# Fitting an antibody Fv to a SpoIIAA-like protein from Comamonas

How do you cover a surface where carboxylates sit right beside hydrophobic side chains? Burying an acid costs it its water, so the binder must offer hydrogen bonds or positive charge while still fitting the nonpolar patches. This site on a SpoIIAA-like protein from Comamonas poses that problem across helices, a strand and loops.

Target: MTCDLQRWPLVRSVYDQAMDLQHYSSQLDNWALWLARKEPFALLRIYRSAAALQHPEGSAPLAKAWLQNTVPRLKGAVMAMATVVPASEYETLKQFPAGKLLGINAELFVEEAEAMDWLTAQMAAYAAQH

Starting Fv: VH: QVQLTESGPGLVAPSQSLSITCTVSGFSLTDYTVHWVRQPPGKGLEWLVVIFSDGYTKYNSALKSRLSISKDNSKSQVFLKMNSLQTDDTAMYYCARLGASGYWGQGTTLTVSS VL: DIELTQSPATLSVTPGDSVSLSCRASQSVNNRLHWYQQKSHESPRLLIKYASILMSGIPSRFSGSGSGTDFTLSINSVETEDFGMYFCQQNYDLKATFGGGTKLEIK

Co-folded model of the target and the binder:
Amino acid sequence: MTCDLQRWPLVRSVYDQAMDLQHYSSQLDNWALWLARKEPFALLRIYRSAAALQHPEGSAPLAKAWLQNTVPRLKGAVMAMATVVPASEYETLKQFPAGKLLGINAELFVEEAEAMDWLTAQMAAYAAQH
Amino acid sequence: QVQLTESGPGLVAPSQSLSITCTVSGFSLTDYTVHWVRQPPGKGLEWLVVIFSDGYTKYNSALKSRLSISKDNSKSQVFLKMNSLQTDDTAMYYCARLGASGYWGQGTTLTVSS
Amino acid sequence: DIELTQSPATLSVTPGDSVSLSCRASQSVNNRLHWYQQKSHESPRLLIKYASILMSGIPSRFSGSGSGTDFTLSINSVETEDFGMYFCQQNYDLKATFGGGTKLEIK
């Protein structure tokens, strides 16, 4: 897991392999750090394997608590979120759109270049409205 | 600079098989998706098949029993095979990066004729 | 399978006219609808991605709109270089389904 903030307000996170519970918790905590900046941001999340999409044993209570605490704080803070997944996982994940769950502008992709082009356009549109 | 180039047999007899190679440069097949699309003379574009960077594939449902796609990442080549050719398979065949990219080869003509 | 229906099949116009080309999807493709131009003896050229995002180098007289199932490509003040075929294409299901095309021709 790596997280790159050098291009803020673009946040780029990369997930290569299955996370244990500690790494999963750390990924959730990163959202609090981003929100604490009090500046709208865009998020590019890249999952490079099906294993990286797996939730570790014991993660469900952490995910529930995170959703309850974080979702109310996302509107107006997240310009857009693009998620890149392996092509084999796309149809399954499309059935559970993160945008509806989080109440944000979000899209699912299988190529980083496509996700980045979409996200750049969303950031430009956000800037024009604010 | 991104480039895709198709090479194929040109003329093939009915009931034979087609093999076309797409050679790419300026990008890695481990990072990008490649599609095959055909266009019969005077007609529209028909999508055939895709191979994703991770090797996953999807096929045009109507042609799936006759198509296969593979690639060699180290040679920067994508291979299309189509079996049981008929005269209505006569078309220009393109390989392309679609979606956000929009890069197309110049195409290679296949004529299926006895 | 997702089908795209383009209308009209042919538009005959005089340079300077403004036109709209329609693309309708058989089920929602969200914003994953793209527009291509193809001139005689050329490979297709991407004009608009994600329904409304103009590709670099494409004149601003081109614009796209719509989401879900109904999409429109608009050309304000058609120029002589704009005549040719226009195709919509979707990739919401990771396939690259194309519409049947609209021929834009001089009146």
């Amino acid at each position: 897991m790596t997280c790159d903030l050098q291009r803020w307000p673009l946040v780029r996170s990369v997930y290569d392999q299955a996370m244990d519970l500690q790494h999963y918790s750390s990924q959730l905590d990163n959202w609090a750090l981003w929100l604490a900046r009090k500046e709208p941001f865009a998020l590019l999340r890249i999952y490079r394997s099906a294993a990286a999409l797996q939730h570790p044993e014991g993660s469900a209570p952490l995910a529930k608590a995170w959703l309850q605490n974080t979702v109310p704080r996302l509107k107006g803070a997240v310009m857009a979120m693009a998620t890149v997944v392996p092509a084999s996982e796309y149809e399954t994940l499309k059935q559970f759109p993160a945008g509806k769950l989080l109440g944000i502008n979000a899209e699912l992709f299988v190529e980083e270049a496509e996700a980045m082009d979409w996200l750049t356009a969303q950031m430009a549109a956000y800037a024009a409205q604010h | 600079q991104v480039q895709l180039t198709e090479s194929g047999p040109g003329l093939v007899a009915p009931s034979q098989s087609l093999s076309i190679t797409c050679t790419v440069s300026g990008f890695s097949l481990t990072d990008y998706t490649v599609h095959w699309v055909r266009q019969p003379p005077g007609k529209g574009l028909e999508w055939l098949v895709v191979i994703f960077s991770d090797g996953y594939t999807k096929y045009n449902s109507a042609l799936k029993s006759r198509l296969s796609i593979s690639k060699d990442n180290s040679k920067s080549q994508v291979f299309l095979k189509m079996n049981s050719l008929q005269t209505d398979d006569t078309a220009m065949y393109y390989c392309a990066r679609l979606g956000a990219s929009g890069y197309w080869g110049q195409g290679t003509t296949l004529t299926v004729s006895s | 399978d997702i089908e795209l229906t383009q209308s009209p099949a042919t538009l005959s116009v005089t340079p300077g006219d403004s036109v709209s080309l329609s693309c309708r999807a058989s089920q929602s493709v969200n914003n994953r609808l793209h527009w291509y131009q193809q001139k005689s003896h050329e490979s297709p050229r991407l004009l608009i991605k994600y329904a409304s995002i103009l590709m670099s180098g494409i004149p601003s007289r081109f614009s796209g709109s719509g989401s879900g199932t109904d999409f429109t490509l608009s050309i304000n003040s058609v120029e002589t270089e704009d005549f040719g075929m226009y195709f919509c294409q979707q990739n919401y299901d990771l396939k690259a389904t194309f519409g049947g095309g609209t021929k834009l021709e001089i009146k």

All structures and binding outcomes here are computed, with nothing measured. H: and L: mark the binder's heavy and light chains, and unprefixed residues belong to the target. Numbering is sequential along each chain.

## Step 1: H:Tyr56Phe/L:Leu94Phe

H:Tyr56 in CDR-H2 rests against Ala87 and Ser88, and L:Leu94 in CDR-L3 against Tyr90 and Val110. The pair comes out far behind the starting design in the prediction. H:Phe56 keeps the same neighbors, while L:Phe94 also reaches Glu91. CDR-L2 loses packing on Phe109 and Ala121, so the larger side chain may displace the light chain.

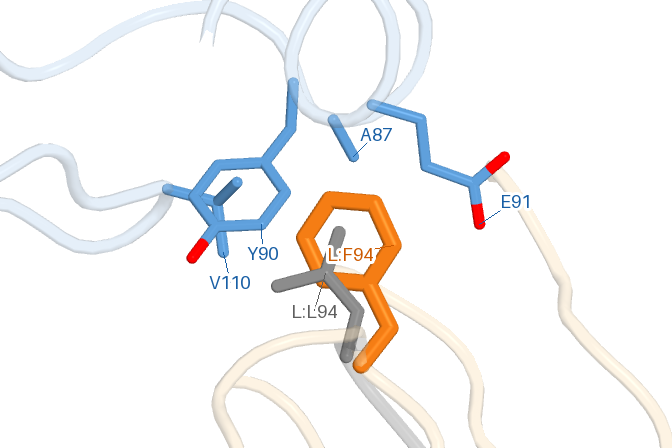
L:Leu94Phe near Ala87, Tyr90, Glu91 and Val110, with the old side chain gray, the new one orange and target residues blue. Dashes in these pictures mark polar contacts in a single prediction; some don't hold up in repeat predictions, and the text doesn't count them.

## Step 2: H:Gly99Ser/L:Leu94Gln

H:Gly99 in CDR-H3 only grazes Glu114, and L:Leu94 lies on Tyr90 and Val110. The calculation favors these swaps, making this the best design so far. H:Ser99 hydrogen-bonds to Glu111 and packs against Glu114. L:Gln94 preserves the packing and adds a hydrogen bond to Tyr90. Either new polar contact could be responsible.

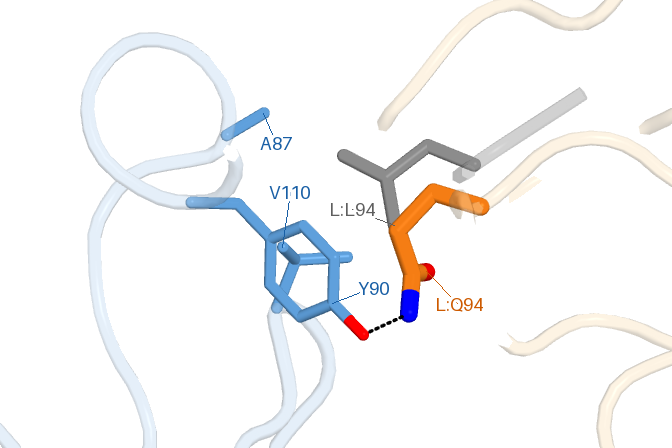
L:Leu94Gln beside Ala87, Tyr90 and Val110.

## Step 3: L:Tyr92Lys/L:Gln94Leu

L:Tyr92 leans on Lys94 and bonds to Tyr90 through its backbone, while L:Gln94 bonds to Tyr90 and covers Val110. The prediction is essentially level, so neither swap is kept. L:Lys92 retains the tyrosine's contacts and adds a salt bridge to Glu107, while L:Leu94 packs without the hydrogen bond. Gain and loss may cancel, or both may matter little.

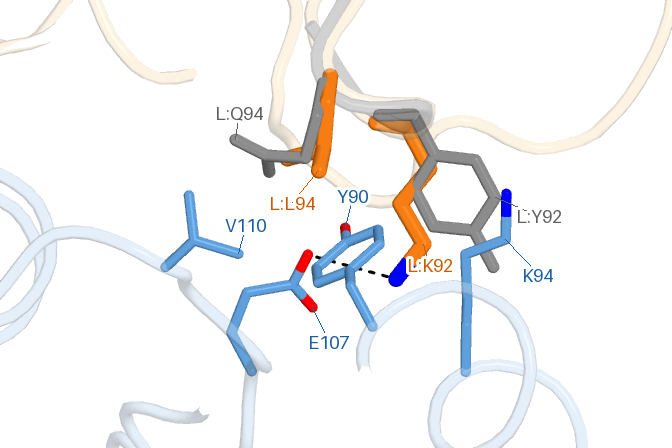
L:Tyr92Lys/L:Gln94Leu with Tyr90, Lys94, Glu107 and Val110.

## Step 4: H:Ser99Pro/L:Lys49His

H:Ser99 bonds to Glu111, and the framework residue L:Lys49 forms a salt bridge with Asp117. This version is strongly disfavored by the calculation. Proline has no donor for Glu111, and histidine, usually uncharged, merely packs against Asp117. Leaving these acids less well partnered is the likely cost.

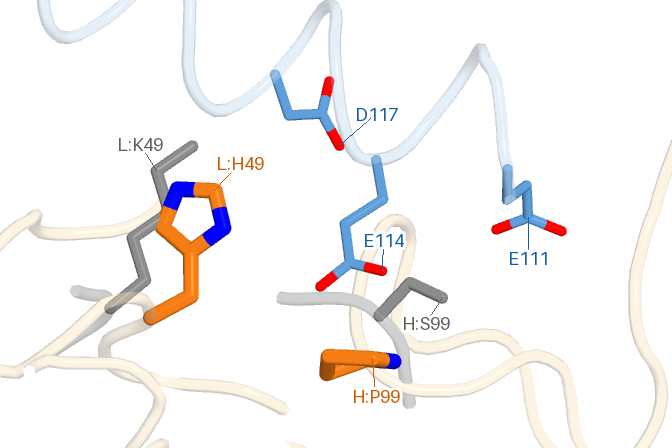
H:Ser99Pro/L:Lys49His with Glu111, Glu114 and Asp117.

## Step 5: L:Tyr92Arg/L:Gln94Phe

The outgoing L:Tyr92 touches Tyr90 and Lys94, and L:Gln94 touches Tyr90 and Val110. In the prediction, the variant falls far behind. L:Arg92 bridges to Glu107, but L:Phe94 leaves Val110 for Ala87 and Glu91 and cannot hydrogen-bond to Tyr90. Since L:Lys92 was tolerated and L:Phe94 also featured in step 1, the ring is the likelier culprit.

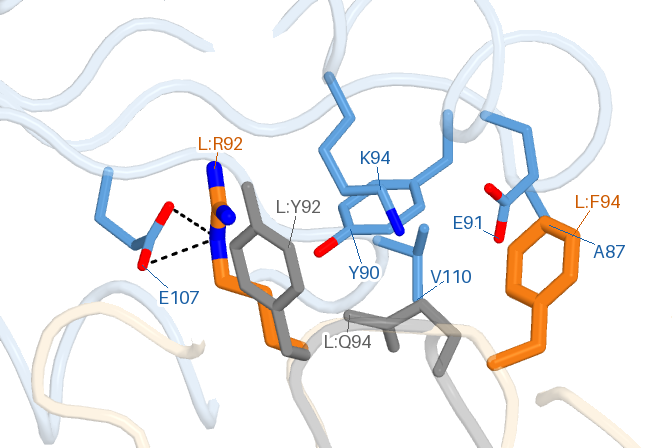
L:Tyr92Arg/L:Gln94Phe among Ala87, Tyr90, Glu91, Lys94, Glu107 and Val110.

## Step 6: H:Tyr32Leu/L:Asn31Ala/L:Arg32Asn

H:Tyr32 in CDR-H1 covers Glu111 and Ala113. In CDR-L1, L:Asn31 brushes Glu107, Trp118 and Gln122, while L:Arg32 pairs with Glu107 and Glu114, bonds to the Leu108 backbone and lies on Phe109. The calculation disfavors the trio heavily. It finds no reliable binding arrangement, so new contacts cannot be read. Losing the well-connected arginine is a plausible cause.

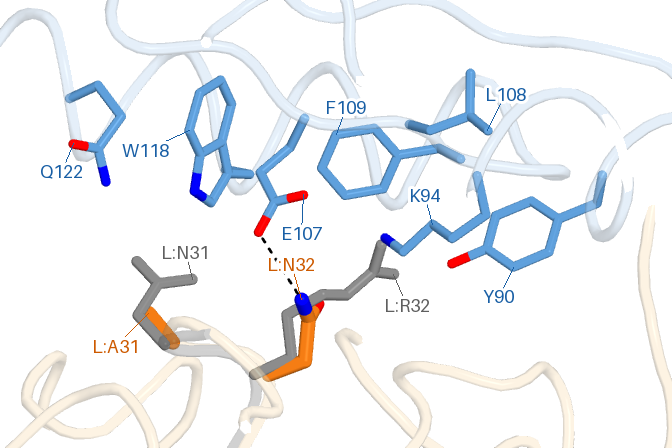
L:Asn31Ala/L:Arg32Asn with Tyr90, Lys94, Glu107, Leu108, Phe109, Trp118 and Gln122.

## Step 7: H:Thr33Asn/L:Asn31Thr/L:Gln94Lys

H:Thr33 holds Glu111 through its backbone, L:Asn31 sits at the edge of the site, and L:Gln94 bonds to Tyr90. Together the swaps come out far behind in the prediction. H:Asn33 keeps the backbone bond, L:Thr31 skims Glu107, and L:Lys94 trades the Tyr90 bond for a salt bridge to Glu114. These contacts do not explain so large a drop.

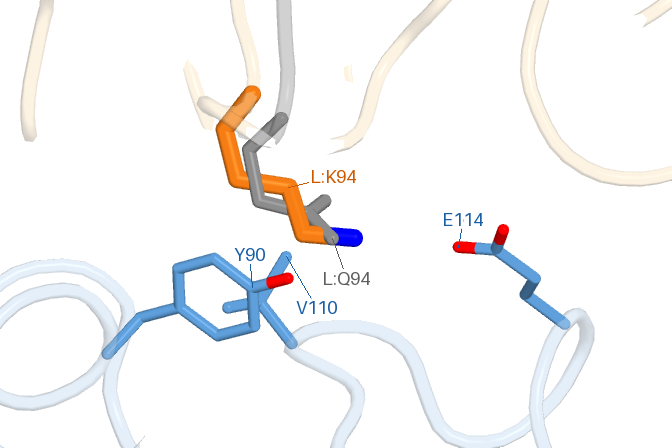
L:Gln94Lys near Tyr90, Val110 and Glu114.

## Step 8: H:Tyr32Trp/H:Phe52Pro/L:Arg32Leu

H:Tyr32 contacts Glu111 and Ala113, H:Phe52 contacts Ala87 and Val110, and L:Arg32 spans Glu107, Leu108, Phe109 and Glu114. The set is disfavored by a wide margin in the calculation. H:Trp32 retains only Ala113, H:Pro52 hardly reaches the target, and L:Leu32 simply rests on Glu107. H:Ser53 gains hydrogen bonds to Glu111, apparently too little to replace the lost salt bridges and packing.

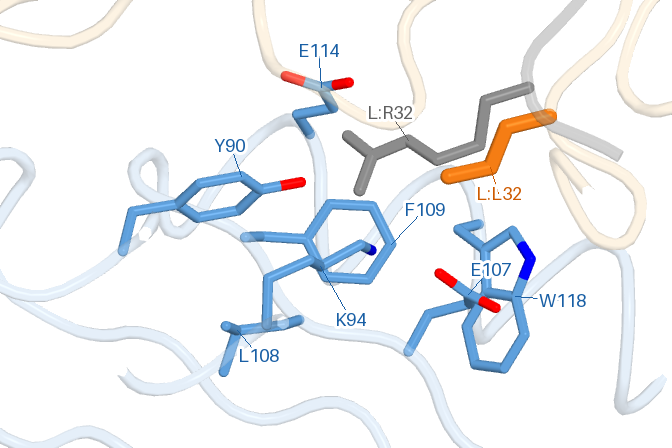
L:Arg32Leu with Tyr90, Lys94, Glu107, Leu108, Phe109, Glu114 and Trp118.

## Step 9: H:Thr33Leu/H:Tyr56His/H:Ser99Gly

H:Thr33 and H:Ser99 both bond to Glu111, and H:Tyr56 covers Ala87 and Ser88. The prediction puts this combination behind. H:Leu33 only packs on Glu111, H:Gly99 makes no lasting contact, and H:His56 lets go of Ser88. H:Ser53 again picks up Glu111, but the salt bridge from H:Lys58 to Glu91 disappears, so the damage may be spread out.

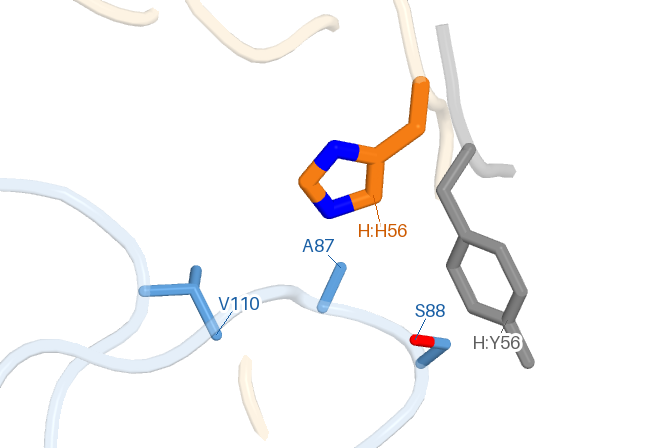
H:Tyr56His beside Ala87, Ser88 and Val110.

## Step 10: H:Tyr56Arg/L:Arg32Gln

H:Tyr56 lies over Ala87 and Ser88, and L:Arg32 engages Glu107, Leu108, Phe109 and Glu114. The result trails far behind in the prediction. H:Arg56 touches only Ala87, and L:Gln32 has just glancing contact with Glu107 and Phe109. A neutral amide probably cannot stand in for a long, charged side chain between these acids.

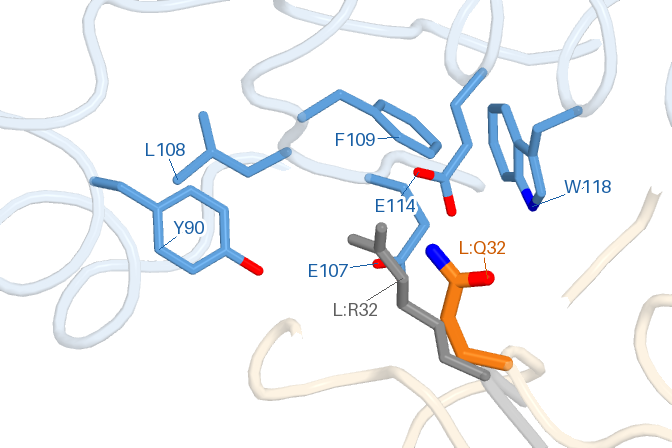
L:Arg32Gln with Tyr90, Glu107, Leu108, Phe109, Glu114 and Trp118.

## Step 11: H:Tyr56Arg/L:Tyr92Ile/L:Asp93Leu

H:Tyr56 packs on Ala87 and Ser88, L:Tyr92 meets Tyr90 and Lys94, and L:Asp93 lightly touches Tyr90, Glu91 and Lys94. The calculation strongly disfavors the change. The Fv shifts: L:Ile92 and L:Leu93 settle against Tyr90, while H:Arg56 scarcely reaches Ala87. H:Thr33 loses its Glu111 bond and H:Phe52 leaves Ala87 and Val110, suggesting that the new position weakens the heavy chain's hold.

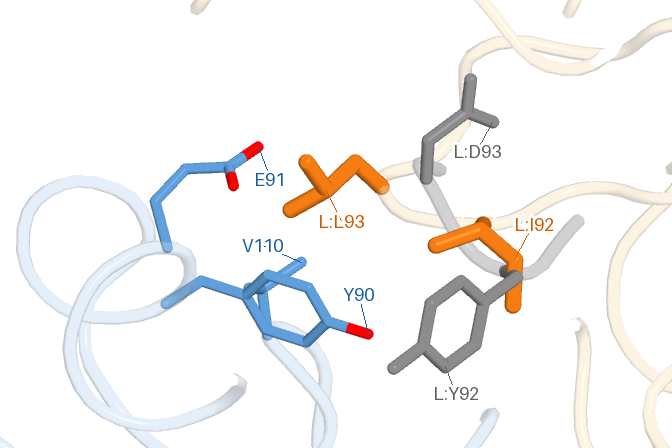
L:Tyr92Ile/L:Asp93Leu near Tyr90, Glu91 and Val110, with the old binder laid onto the new pose.

## Step 12: L:Tyr92Ile/L:Asp93Tyr

L:Tyr92 packs on Lys94 and makes a backbone bond to Tyr90, with L:Asp93 loosely alongside. This pair lands far behind in the prediction. L:Ile92 preserves those interactions and L:Tyr93 packs on Lys94, so the contacts offer little explanation. A beta-branched residue might strain the loop, or the aspartate's charge might matter near Lys94.

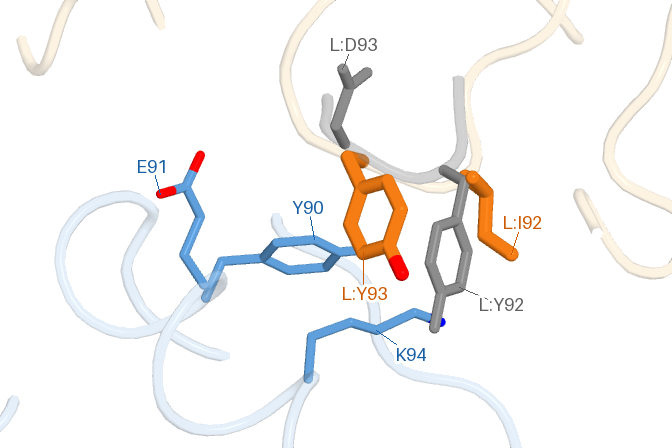
L:Tyr92Ile/L:Asp93Tyr beside Tyr90, Glu91 and Lys94.

## Step 13: H:Thr33Ser/H:Phe52Val/H:Ala100Pro

H:Thr33 makes a backbone bond to Glu111, H:Phe52 covers Ala87 and Val110, and H:Ala100 just grazes Asp117. The swaps are favored by the calculation and join the best design so far. H:Ser33 bonds to Glu111 through both backbone and hydroxyl, as does the unchanged H:Ser53. H:Val52 packs on Ala87 and Glu111, and H:Pro100 on Asp117. Smaller side chains may let the loops close around Glu111, though no swap is tested alone.

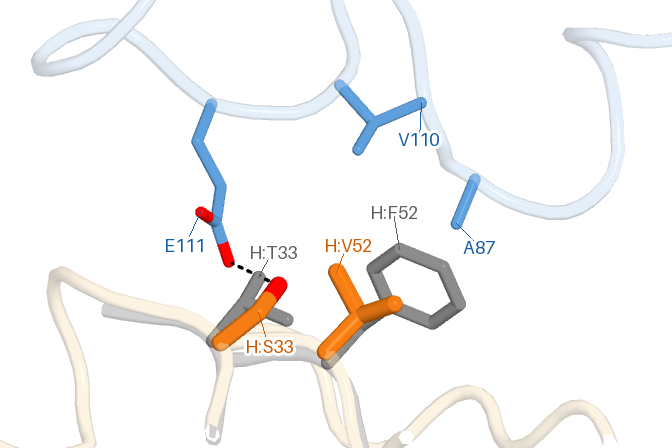
H:Thr33Ser/H:Phe52Val with Ala87, Val110 and Glu111.

## Step 14: L:Ile53Thr/L:Gln94Leu

L:Ile53 in CDR-L2 touches Ala121, and L:Gln94 now bonds to the Ala87 backbone and packs on Tyr90. This variant comes out ahead in the prediction and is carried forward. L:Thr53 keeps Ala121, L:Leu94 covers Tyr90 and Val110, and H:Val52 also reaches Val110. Leucine brought no net gain in step 3, so it may suit the remodeled heavy chain better, or the threonine may be what helps.

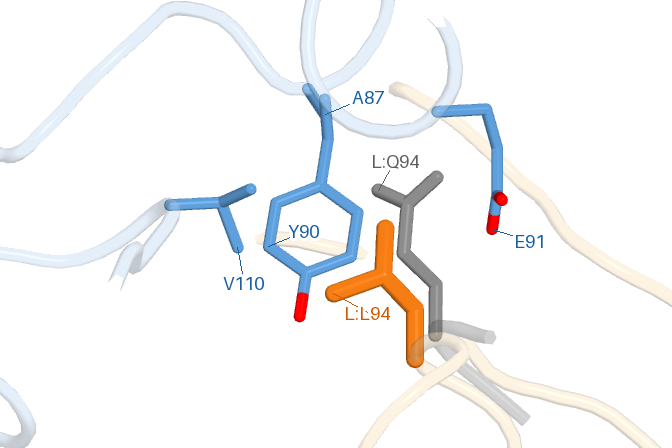
L:Gln94Leu among Ala87, Tyr90, Glu91 and Val110.

## Step 15: H:Ser33Thr/H:Ser53Asp/L:Asn31Arg

H:Ser33 and H:Ser53 grip Glu111, and L:Asn31 now hydrogen-bonds to Trp118. The calculation disfavors these swaps, and they are dropped. H:Thr33 keeps only its backbone bond, H:Asp53 loses the serine's bonds, and L:Arg31 finds no stable partner. Replacing a donor with a carboxylate beside Glu111 probably adds repulsion too.

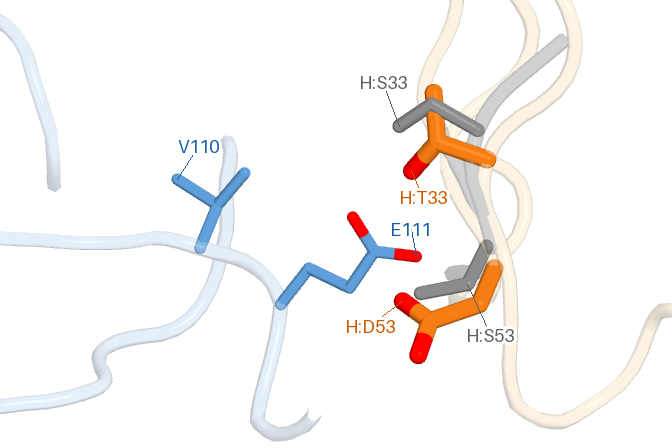
H:Ser33Thr/H:Ser53Asp near Val110 and Glu111.

## The resulting design

The overall best is the design from step 14, far ahead of the start in the prediction and with a confidently modelled interface. It carries H:Thr33Ser/H:Phe52Val/H:Gly99Ser/H:Ala100Pro/L:Ile53Thr, with L:Leu94 restored.

Final Fv: VH: QVQLTESGPGLVAPSQSLSITCTVSGFSLTDYSVHWVRQPPGKGLEWLVVIVSDGYTKYNSALKSRLSISKDNSKSQVFLKMNSLQTDDTAMYYCARLSPSGYWGQGTTLTVSS VL: DIELTQSPATLSVTPGDSVSLSCRASQSVNNRLHWYQQKSHESPRLLIKYASTLMSGIPSRFSGSGSGTDFTLSINSVETEDFGMYFCQQNYDLKATFGGGTKLEIK

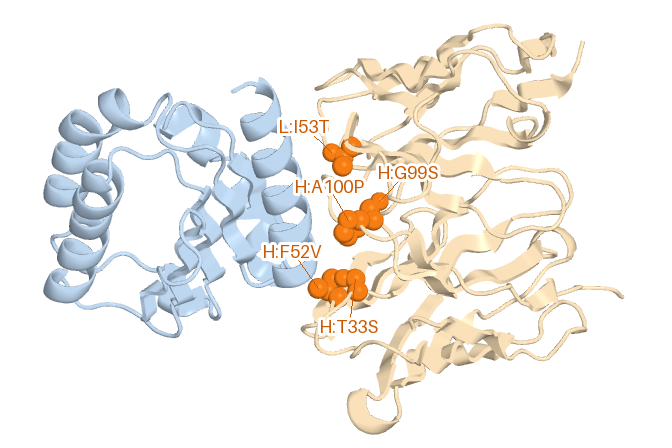
The whole final complex, with the target pale blue, the binder pale orange and side chains that differ from the start as orange spheres.

## What this target wants

The predictions favor small hydrogen-bond donors around Glu111, supplied by H:Ser33 and H:Ser53. They favor keeping positive charges at L:Arg32, facing Glu107 and Glu114, at L:Lys49, facing Asp117, and at H:Lys58, facing Glu91. Every variant lacking L:Arg32 falls far behind, while extra cations elsewhere bring no predicted gain.

For packing, the preferred design uses the aliphatic H:Val52 and L:Leu94 around Val110, H:Pro100 against Glu114 and Asp117, and tyrosines at H:56 over Ala87, L:50 beside Trp118 and L:92 against Lys94.

The predictions argue against phenylalanine at L:94, isoleucine at L:92, proline at H:99 and an acid next to Glu111. Because every swap came with others, these preferences remain inferences from combinations.